A tryptophan on one of the target's helices was the landmark of this site, with leucines and a second tryptophan helping to form a largely nonpolar surface. The target was a DNA-binding protein from Anaerolineae, possibly a single domain of it, and the binder was a helical minibinder of 92 residues. All structures and binding outcomes here were computed, and none was measured.

Target sequence: MPMHKNEDLHDCLTAVLTAQEAATLWGLSRNAVSDACRRGALRGRKSEKTWLVTVLDMLVYQRGRYWPDSIPDEIRPALDQAIAFMKDAE

Starting binder: SRRRRKILRLLQYLAQSYILNRILGPKAFPMDDAFFDAVERLAREAATDPESREAFEKFKRGLDFIRRVANNPGADFRAALRETARFIAEIQ

Folding the sequences together gives this model.
Amino acid sequence: MPMHKNEDLHDCLTAVLTAQEAATLWGLSRNAVSDACRRGALRGRKSEKTWLVTVLDMLVYQRGRYWPDSIPDEIRPALDQAIAFMKDAE
Amino acid sequence: SRRRRKILRLLQYLAQSYILNRILGPKAFPMDDAFFDAVERLAREAATDPESREAFEKFKRGLDFIRRVANNPGADFRAALRETARFIAEIQ
């Protein structure tokens, strides 16, 4: 499975998203993402007239925050483990 | 509506789960049939009026796509994220 390949992990974490794509995936407004980049709260690079962020940048910024308001109990342990892993990865 | 927004958030939850599945691997972050069935059940329970039932049908197409890419270790990660974002946008 891809997790055991260091190259795949690196490729996933460095995958580049536009501010709109990141906003859509994480349930934020595009302006919220752009403003976070402008403030320095979210690491990003402005290219032409749009902000670019990596998957890693978004995971650090969100620190494992999840939607929806209610999470099925049967999947909560896996989510807690993933959140702990992301906090340790810094 | 409130229910449409909940269904939208469930698909965003699946997208973020897929990101973690790819990064951590299926042993550390499994996305098996029980996982998908549980999330679908939450979305179906929220779909109680015509607007939310329409959102649920769009949600199912997005869920089916995410299930396919989660079961395909060769899937292009960036392309899968972009297609997932497209499914999410259809509910918005």

The starting binder engaged mainly through its first and fourth helices. Gln16, on helix 1, lay against the target's Trp26 and hydrogen-bonded to the backbone of Leu25, while helix 4 covered the target's Thr24 and Leu25. Each variant was made by editing the parent, the best binder up to that point, and was compared with it.

## Variant 1: positions 23, 29, 41 and 42

Changing isoleucine 23 to arginine, phenylalanine 29 to glutamate, arginine 41 to tyrosine and leucine 42 to valine lowered predicted affinity sharply. No reliable complex emerged. In the parent, Ile23 met the target's Leu9 and Leu13, and Phe29 its Ala78, Leu79 and Ala82. Charges probably suited neither greasy patch, though the helix 2 edits also replaced partners of the target's Glu74 and Pro72.

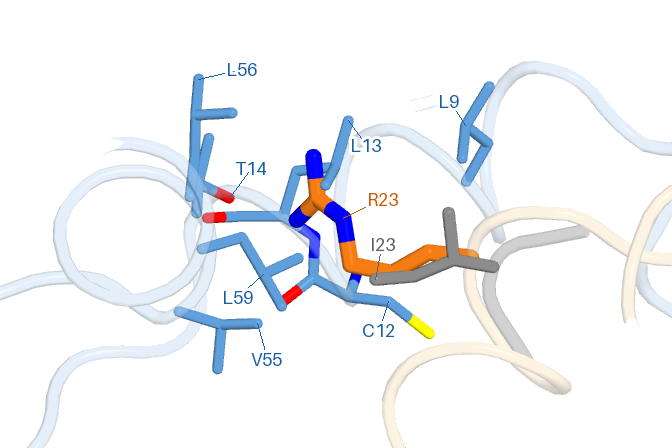
Isoleucine 23 to arginine, overlaid on the parent's pose near target Leu9 and Leu13, with the old side chain gray, the new one orange and target residues blue. Here and below, any dashes link polar atoms that lie close in one sampled model; the text counts only contacts that most of the models share.

## Variant 2: aromatics on helix 1

Glutamine 16 to phenylalanine, arginine 22 to tyrosine, isoleucine 23 to tyrosine and phenylalanine 77 to methionine together were predicted to diminish binding greatly. The binder could not be placed with confidence. The edits removed the side chains that bonded to the target's Leu25 backbone and Asp8, and the ring that covered its Cys12, Ala15 and Val55, so no single cause stood out.

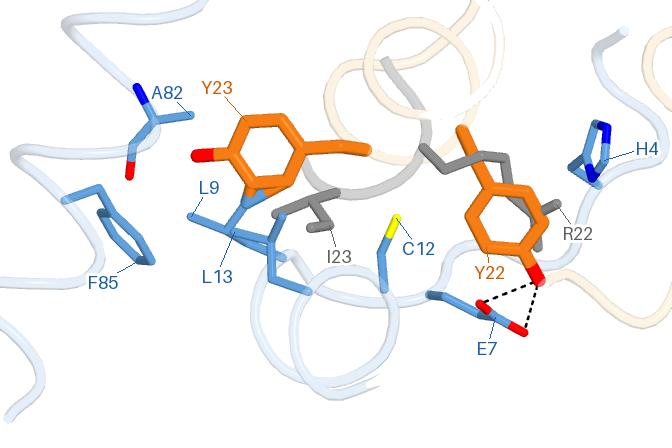
Arginine 22 and isoleucine 23 to tyrosine, near target His4, Leu9, Cys12 and Leu13.

## Variant 3: position 78

With arginine 78 to asparagine, predicted affinity was essentially unchanged. The arginine, on helix 4, had hydrogen-bonded to the backbone of target Val16, whereas the shorter asparagine only grazed Ala15. That bond seemed dispensable, and the parent was retained.

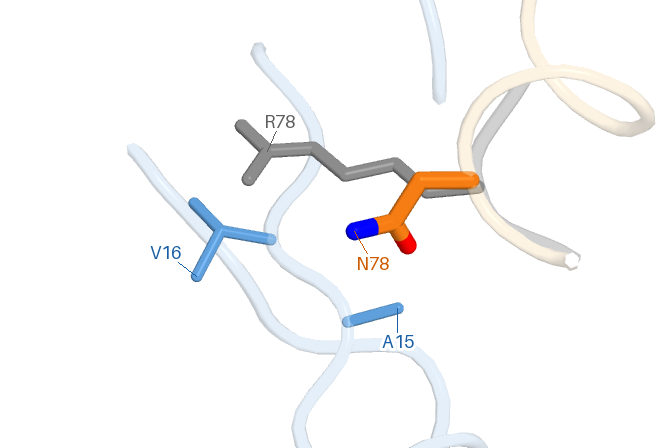
Arginine 78 to asparagine, beside target Ala15 and Val16.

## Variant 4: position 87

Phenylalanine 87 to leucine increased predicted affinity, and this variant became the parent. Neither side chain on helix 4 made lasting contact with the target, and binder Arg22 even lost its salt bridge to target Asp8. The contacts did not explain the gain, which may have come from packing within the binder.

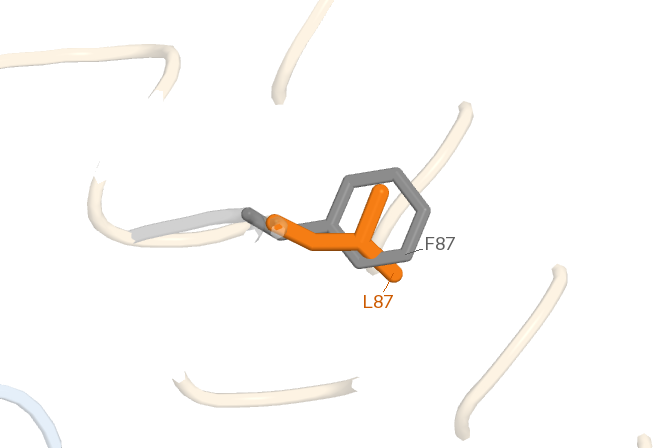
Phenylalanine 87 to leucine, with no target residue near enough to be drawn.

## Variant 5: positions 22, 23, 27 and 78

The variant carrying arginine 22 to asparagine, isoleucine 23 to proline, lysine 27 to arginine and arginine 78 to lysine was far inferior by the score. Asn22 only brushed the target's Cys12, on which the arginine had rested. Pro23 still reached target Leu9 but lost Leu13, and proline may have distorted helix 1. The other two edits made little or no contact.

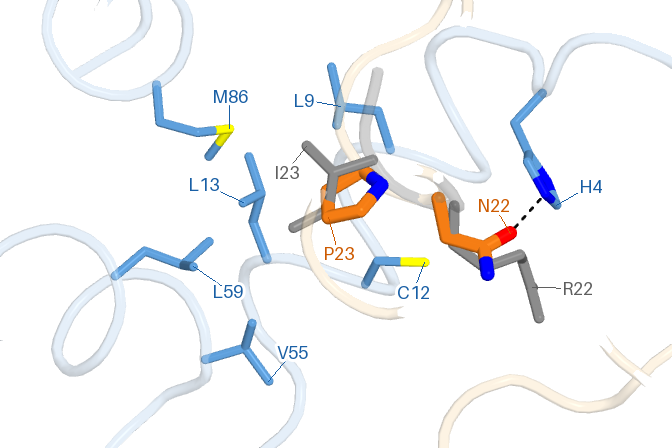
Isoleucine 23 to proline and arginine 22 to asparagine, near target His4, Leu9, Cys12 and Leu13.

## Variant 6: positions 10, 16, 20 and 73

After leucine 10 to aspartate, glutamine 16 to tyrosine, leucine 20 to isoleucine and proline 73 to tryptophan, predicted affinity fell steeply. There was no trustworthy pose to inspect. Of the four original residues, only Gln16 had been firmly engaged, making a bulky ring beside target Trp26 one suspect.

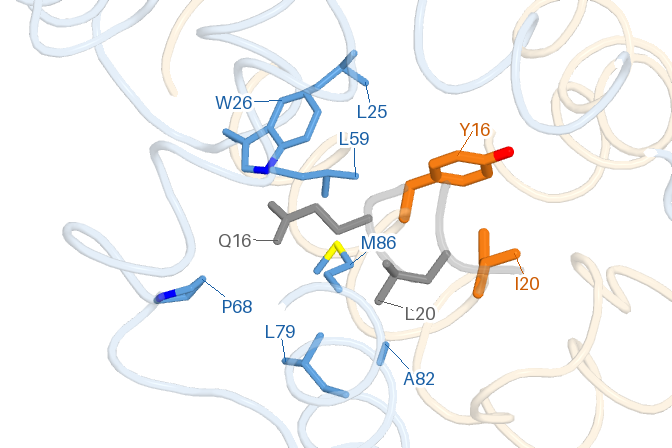
Glutamine 16 to tyrosine and leucine 20 to isoleucine, overlaid on the parent's pose near target Leu25, Trp26 and Leu59.

## Variant 7: positions 12, 29, 38 and 89

Glutamine 12 to methionine, phenylalanine 29 to proline, alanine 38 to methionine and alanine 89 to proline gave a much lower predicted affinity. Met12 touched target Gly27 but gave up the hydrogen bond to the Thr24 backbone. Binder Ile88 left target Leu25, perhaps because Pro89 disturbed helix 4. New contacts, from Pro29 to target Ala78 and from Met38 to target Pro72 and Glu74, did not compensate.

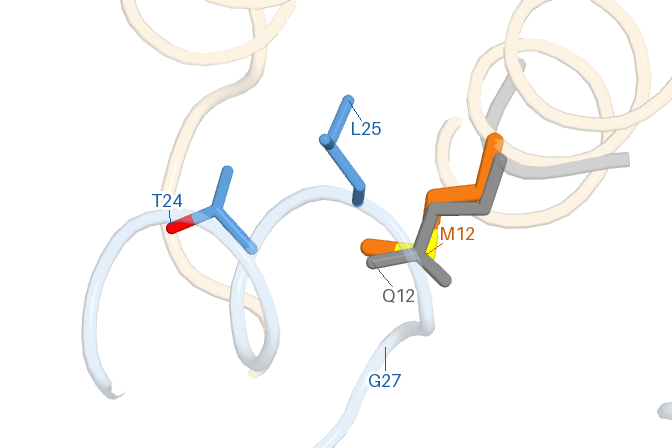
Glutamine 12 to methionine, beside target Thr24, Leu25 and Gly27.

## Variant 8: position 16

Predicted affinity decreased with glutamine 16 to aspartate. The glutamine had donated a hydrogen bond to the target's Leu25 backbone and leaned on Trp26, while the aspartate scarcely reached Trp26. Shorter, charged and unable to donate that bond, it was probably a poor match for this aromatic surface.

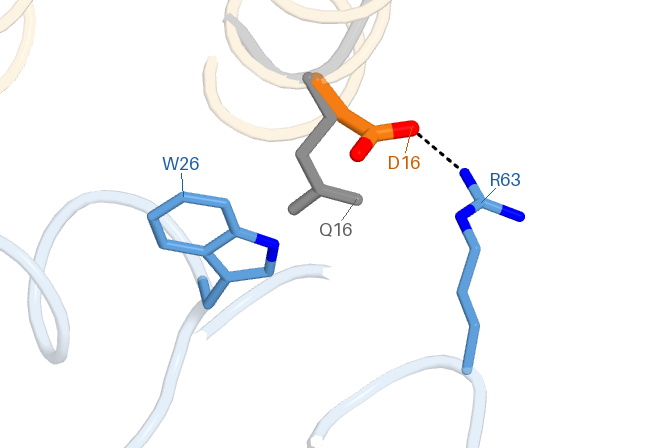
Glutamine 16 to aspartate, with the parent overlaid on the new pose near target Trp26 and Arg63.

## Variant 9: positions 29, 42, 77 and 85

Combining phenylalanine 29 to leucine, leucine 42 to phenylalanine, phenylalanine 77 to tyrosine and alanine 85 to glutamine was predicted to diminish binding severely. The docking became uncertain. Ala85 had sat against the target's Thr24 and Leu25, where glutamine may not have fitted, and Tyr77 added a hydroxyl to a ring that had faced nonpolar residues. Neither effect was isolated.

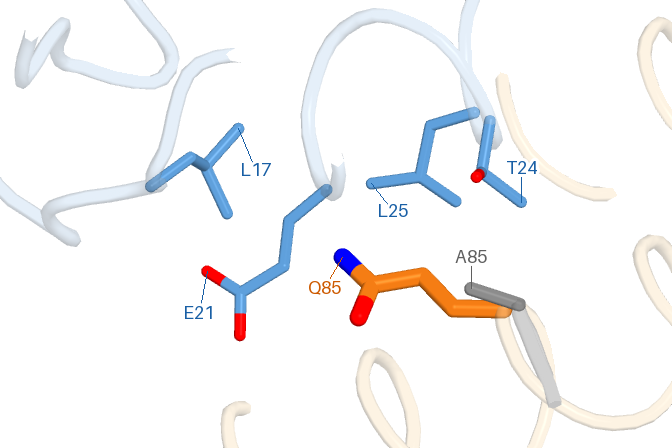
Alanine 85 to glutamine, near target Leu17, Glu21, Thr24 and Leu25.

## Variant 10: position 28

Alanine 28 to glutamate was superior by the score and was carried forward. This loop position had no stable target contact before or after, although the salt bridge from binder Arg22 to target Asp8 returned. Any benefit was presumably indirect.

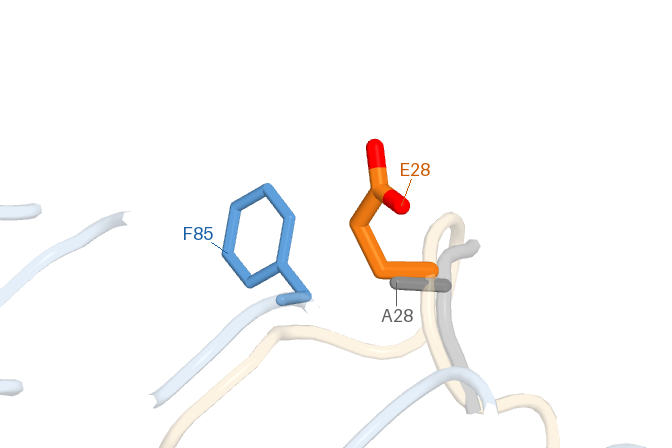
Alanine 28 to glutamate, with target Phe85 nearby.

## Variant 11: positions 10, 12, 13 and 16

Leucine 10 to alanine, glutamine 12 to arginine, tyrosine 13 to arginine and glutamine 16 to leucine left predicted affinity about level, so the parent stayed. The binder shifted on the target. Arg12 kept the bond to the target's Thr24 backbone, while Arg13 lost the tyrosine's contact with target Tyr66. Leu16 exchanged the glutamine's hydrogen bonds for packing against target Trp67, suggesting that a moderate nonpolar side chain could serve in this setting.

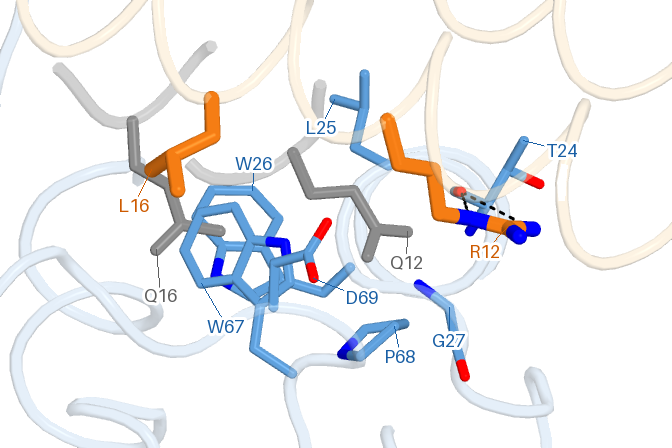
Glutamine 16 to leucine and glutamine 12 to arginine, near target Thr24, Trp26, Gly27 and Trp67.

## Variant 12: position 13

Tyrosine 13 to phenylalanine made no real difference by the score and was not kept. The pose moved, and the ring traded target Tyr66 for Trp67, Pro68, Ile75 and Leu79. Meanwhile binder Leu81 came away from target Leu17, so gains and losses may have cancelled.

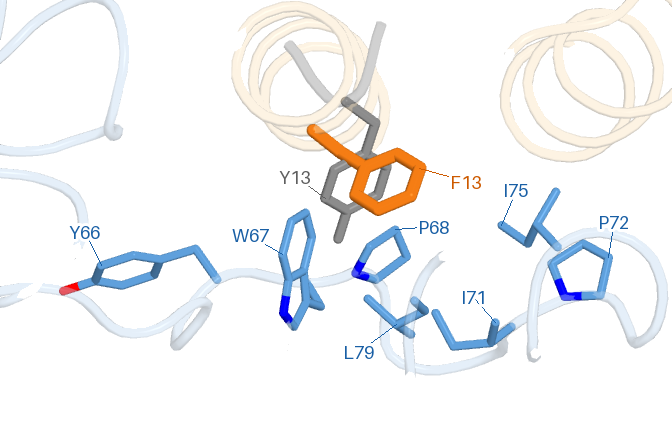
Tyrosine 13 to phenylalanine, among target Tyr66, Trp67, Pro68, Ile75 and Leu79.

## Variant 13: positions 9, 24, 42 and 81

With arginine 9 to glutamate, leucine 24 to isoleucine, leucine 42 to histidine and leucine 81 to tyrosine, predicted affinity fell a long way. Yet all four gained contacts: Glu9, His42 and Tyr81 hydrogen-bonded to the target's Ser70, Glu74 and Val16 backbone respectively, and Ile24 met its Ala82 and Phe85. Binder Gln16 left target Tyr66, but the contacts offered no clear explanation.

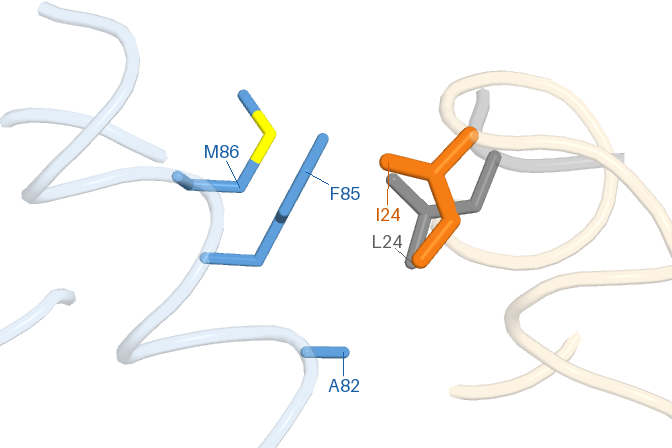
Leucine 24 to isoleucine, beside target Ala82, Phe85 and Met86.

## Variant 14: positions 9, 12, 16 and 29

Arginine 9 to tyrosine, glutamine 12 to tyrosine, glutamine 16 to leucine and phenylalanine 29 to isoleucine produced a large decrease in predicted affinity. No convincing pose was found. Leu16 had been tolerated alongside Arg12, which preserved the bond to target Thr24, so replacing both backbone-bonding glutamines this way may have been too much.

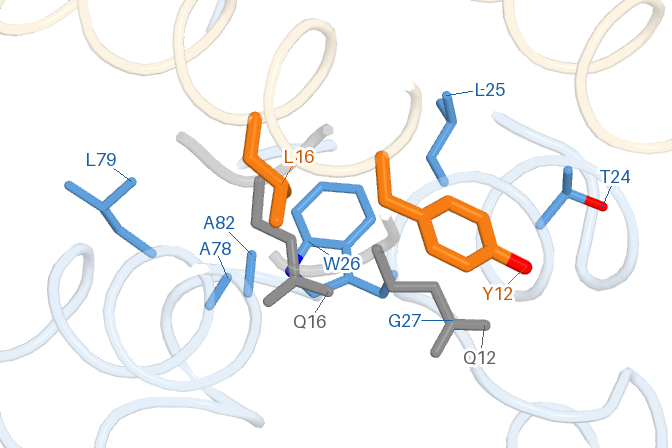
Glutamine 16 to leucine and glutamine 12 to tyrosine, with target Thr24, Leu25, Trp26 and Gly27.

## Variant 15: positions 8, 20, 82 and 83

Leucine 8 to valine, leucine 20 to phenylalanine, arginine 82 to glutamate and glutamate 83 to glutamine were together predicted to boost binding, and all four passed into the parent. Leu20 had just skimmed target Leu59, whereas Phe20 nestled among Leu59, Trp67, Leu79 and Ala82. Filling that hydrophobic pocket was the likeliest benefit, though it was not tested alone. Glu82 replaced a salt bridge to target Glu21 with a like-charge approach, but binder Arg78 took over the pairing. Positions 8 and 83 made no persistent contact.

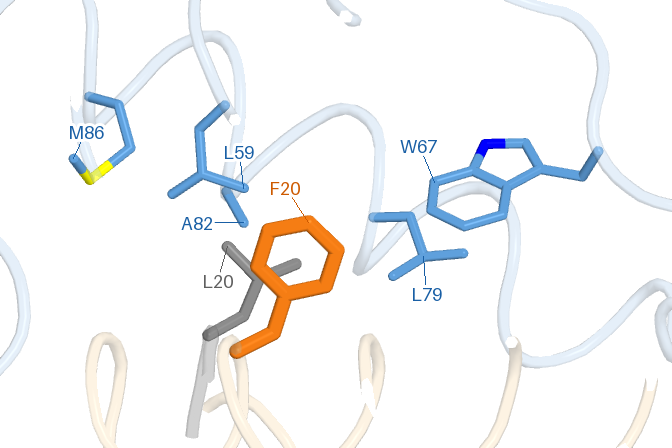
Leucine 20 to phenylalanine, among target Leu59, Trp67, Leu79 and Ala82.

## Variant 16: position 22

Predicted affinity was far lower after arginine 22 to phenylalanine. The ring lay against the target's His4, Asp8 and Cys12 but could not form the salt bridge to Asp8, and binder Phe77 slipped off target Val55. Since variant 4 had improved without that bridge, the ring's bulk probably mattered as well as the missing charge.

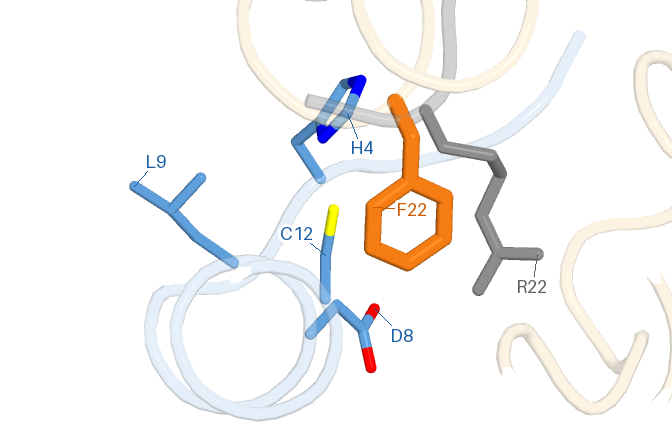
Arginine 22 to phenylalanine, beside target His4, Asp8, Leu9 and Cys12.

## Variant 17: position 28

Glutamate 28 to arginine hardly moved predicted affinity, and the glutamate was retained. It had only grazed target Gln81, while the arginine rested on target Ala78. Tolerance of either charge argued against a specific electrostatic role for this loop position.

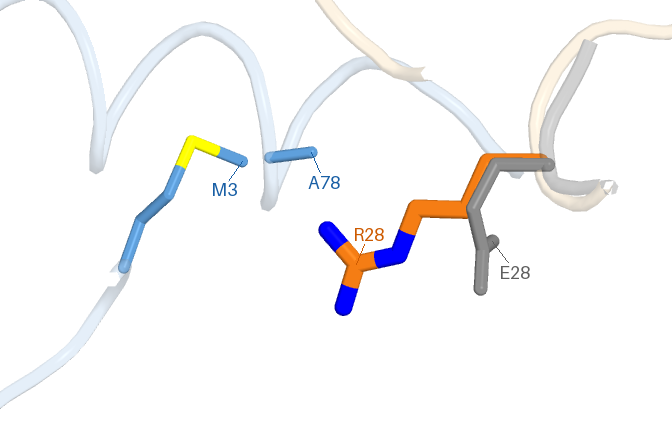
Glutamate 28 to arginine, with the parent overlaid on the new pose near target Met3 and Ala78.

## What the target wants

The best design was variant 15, which also carried Leu87 and Glu28. It was far superior to the start by the score, and its interface was predicted with confidence.

Final binder: SRRRRKIVRLLQYLAQSYIFNRILGPKEFPMDDAFFDAVERLAREAATDPESREAFEKFKRGLDFIRRVANNPGADFRAALEQTARLIAEIQ

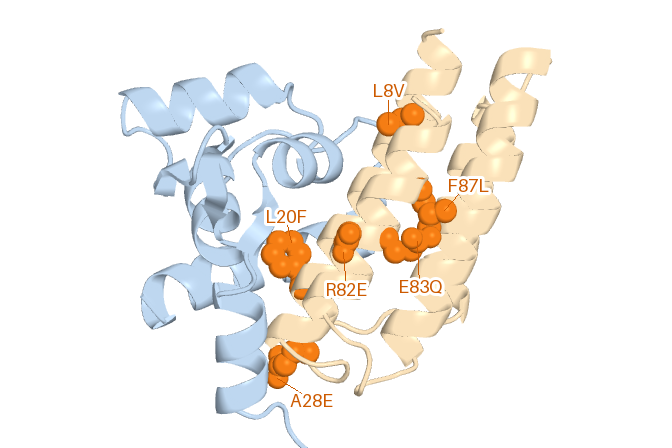
The whole final complex, with the target pale blue, the binder pale orange and side chains that differ from the start as orange spheres.

On binder helix 1, the predictions favored hydrogen-bond donors at 12 and 16 for the target's Thr24 and Leu25 backbone, and arginine at 22 beside its Asp8 and Cys12. The favored design also had phenylalanine at 20, in the pocket lined by target Leu59 and Trp67, and isoleucine at 23 against target Leu9 and Leu13. On helix 4, it kept Phe77 over target Cys12, Ala15 and Val55, with a small Ala85 flanked by Thr84 and Ile88 over the target's Thr24 and Leu25 patch. Binder positions 13, 28 and 78 were more forgiving.

The predictions argued most directly against aspartate at 16 and phenylalanine at 22. Helical prolines, aromatics at 16, charges at 23 or 29 and a larger residue at 85 also looked unfavorable, though each was tried only alongside other edits. Extra contacts did not by themselves raise predicted affinity, and two improvements came from residues with no stable hold on the target.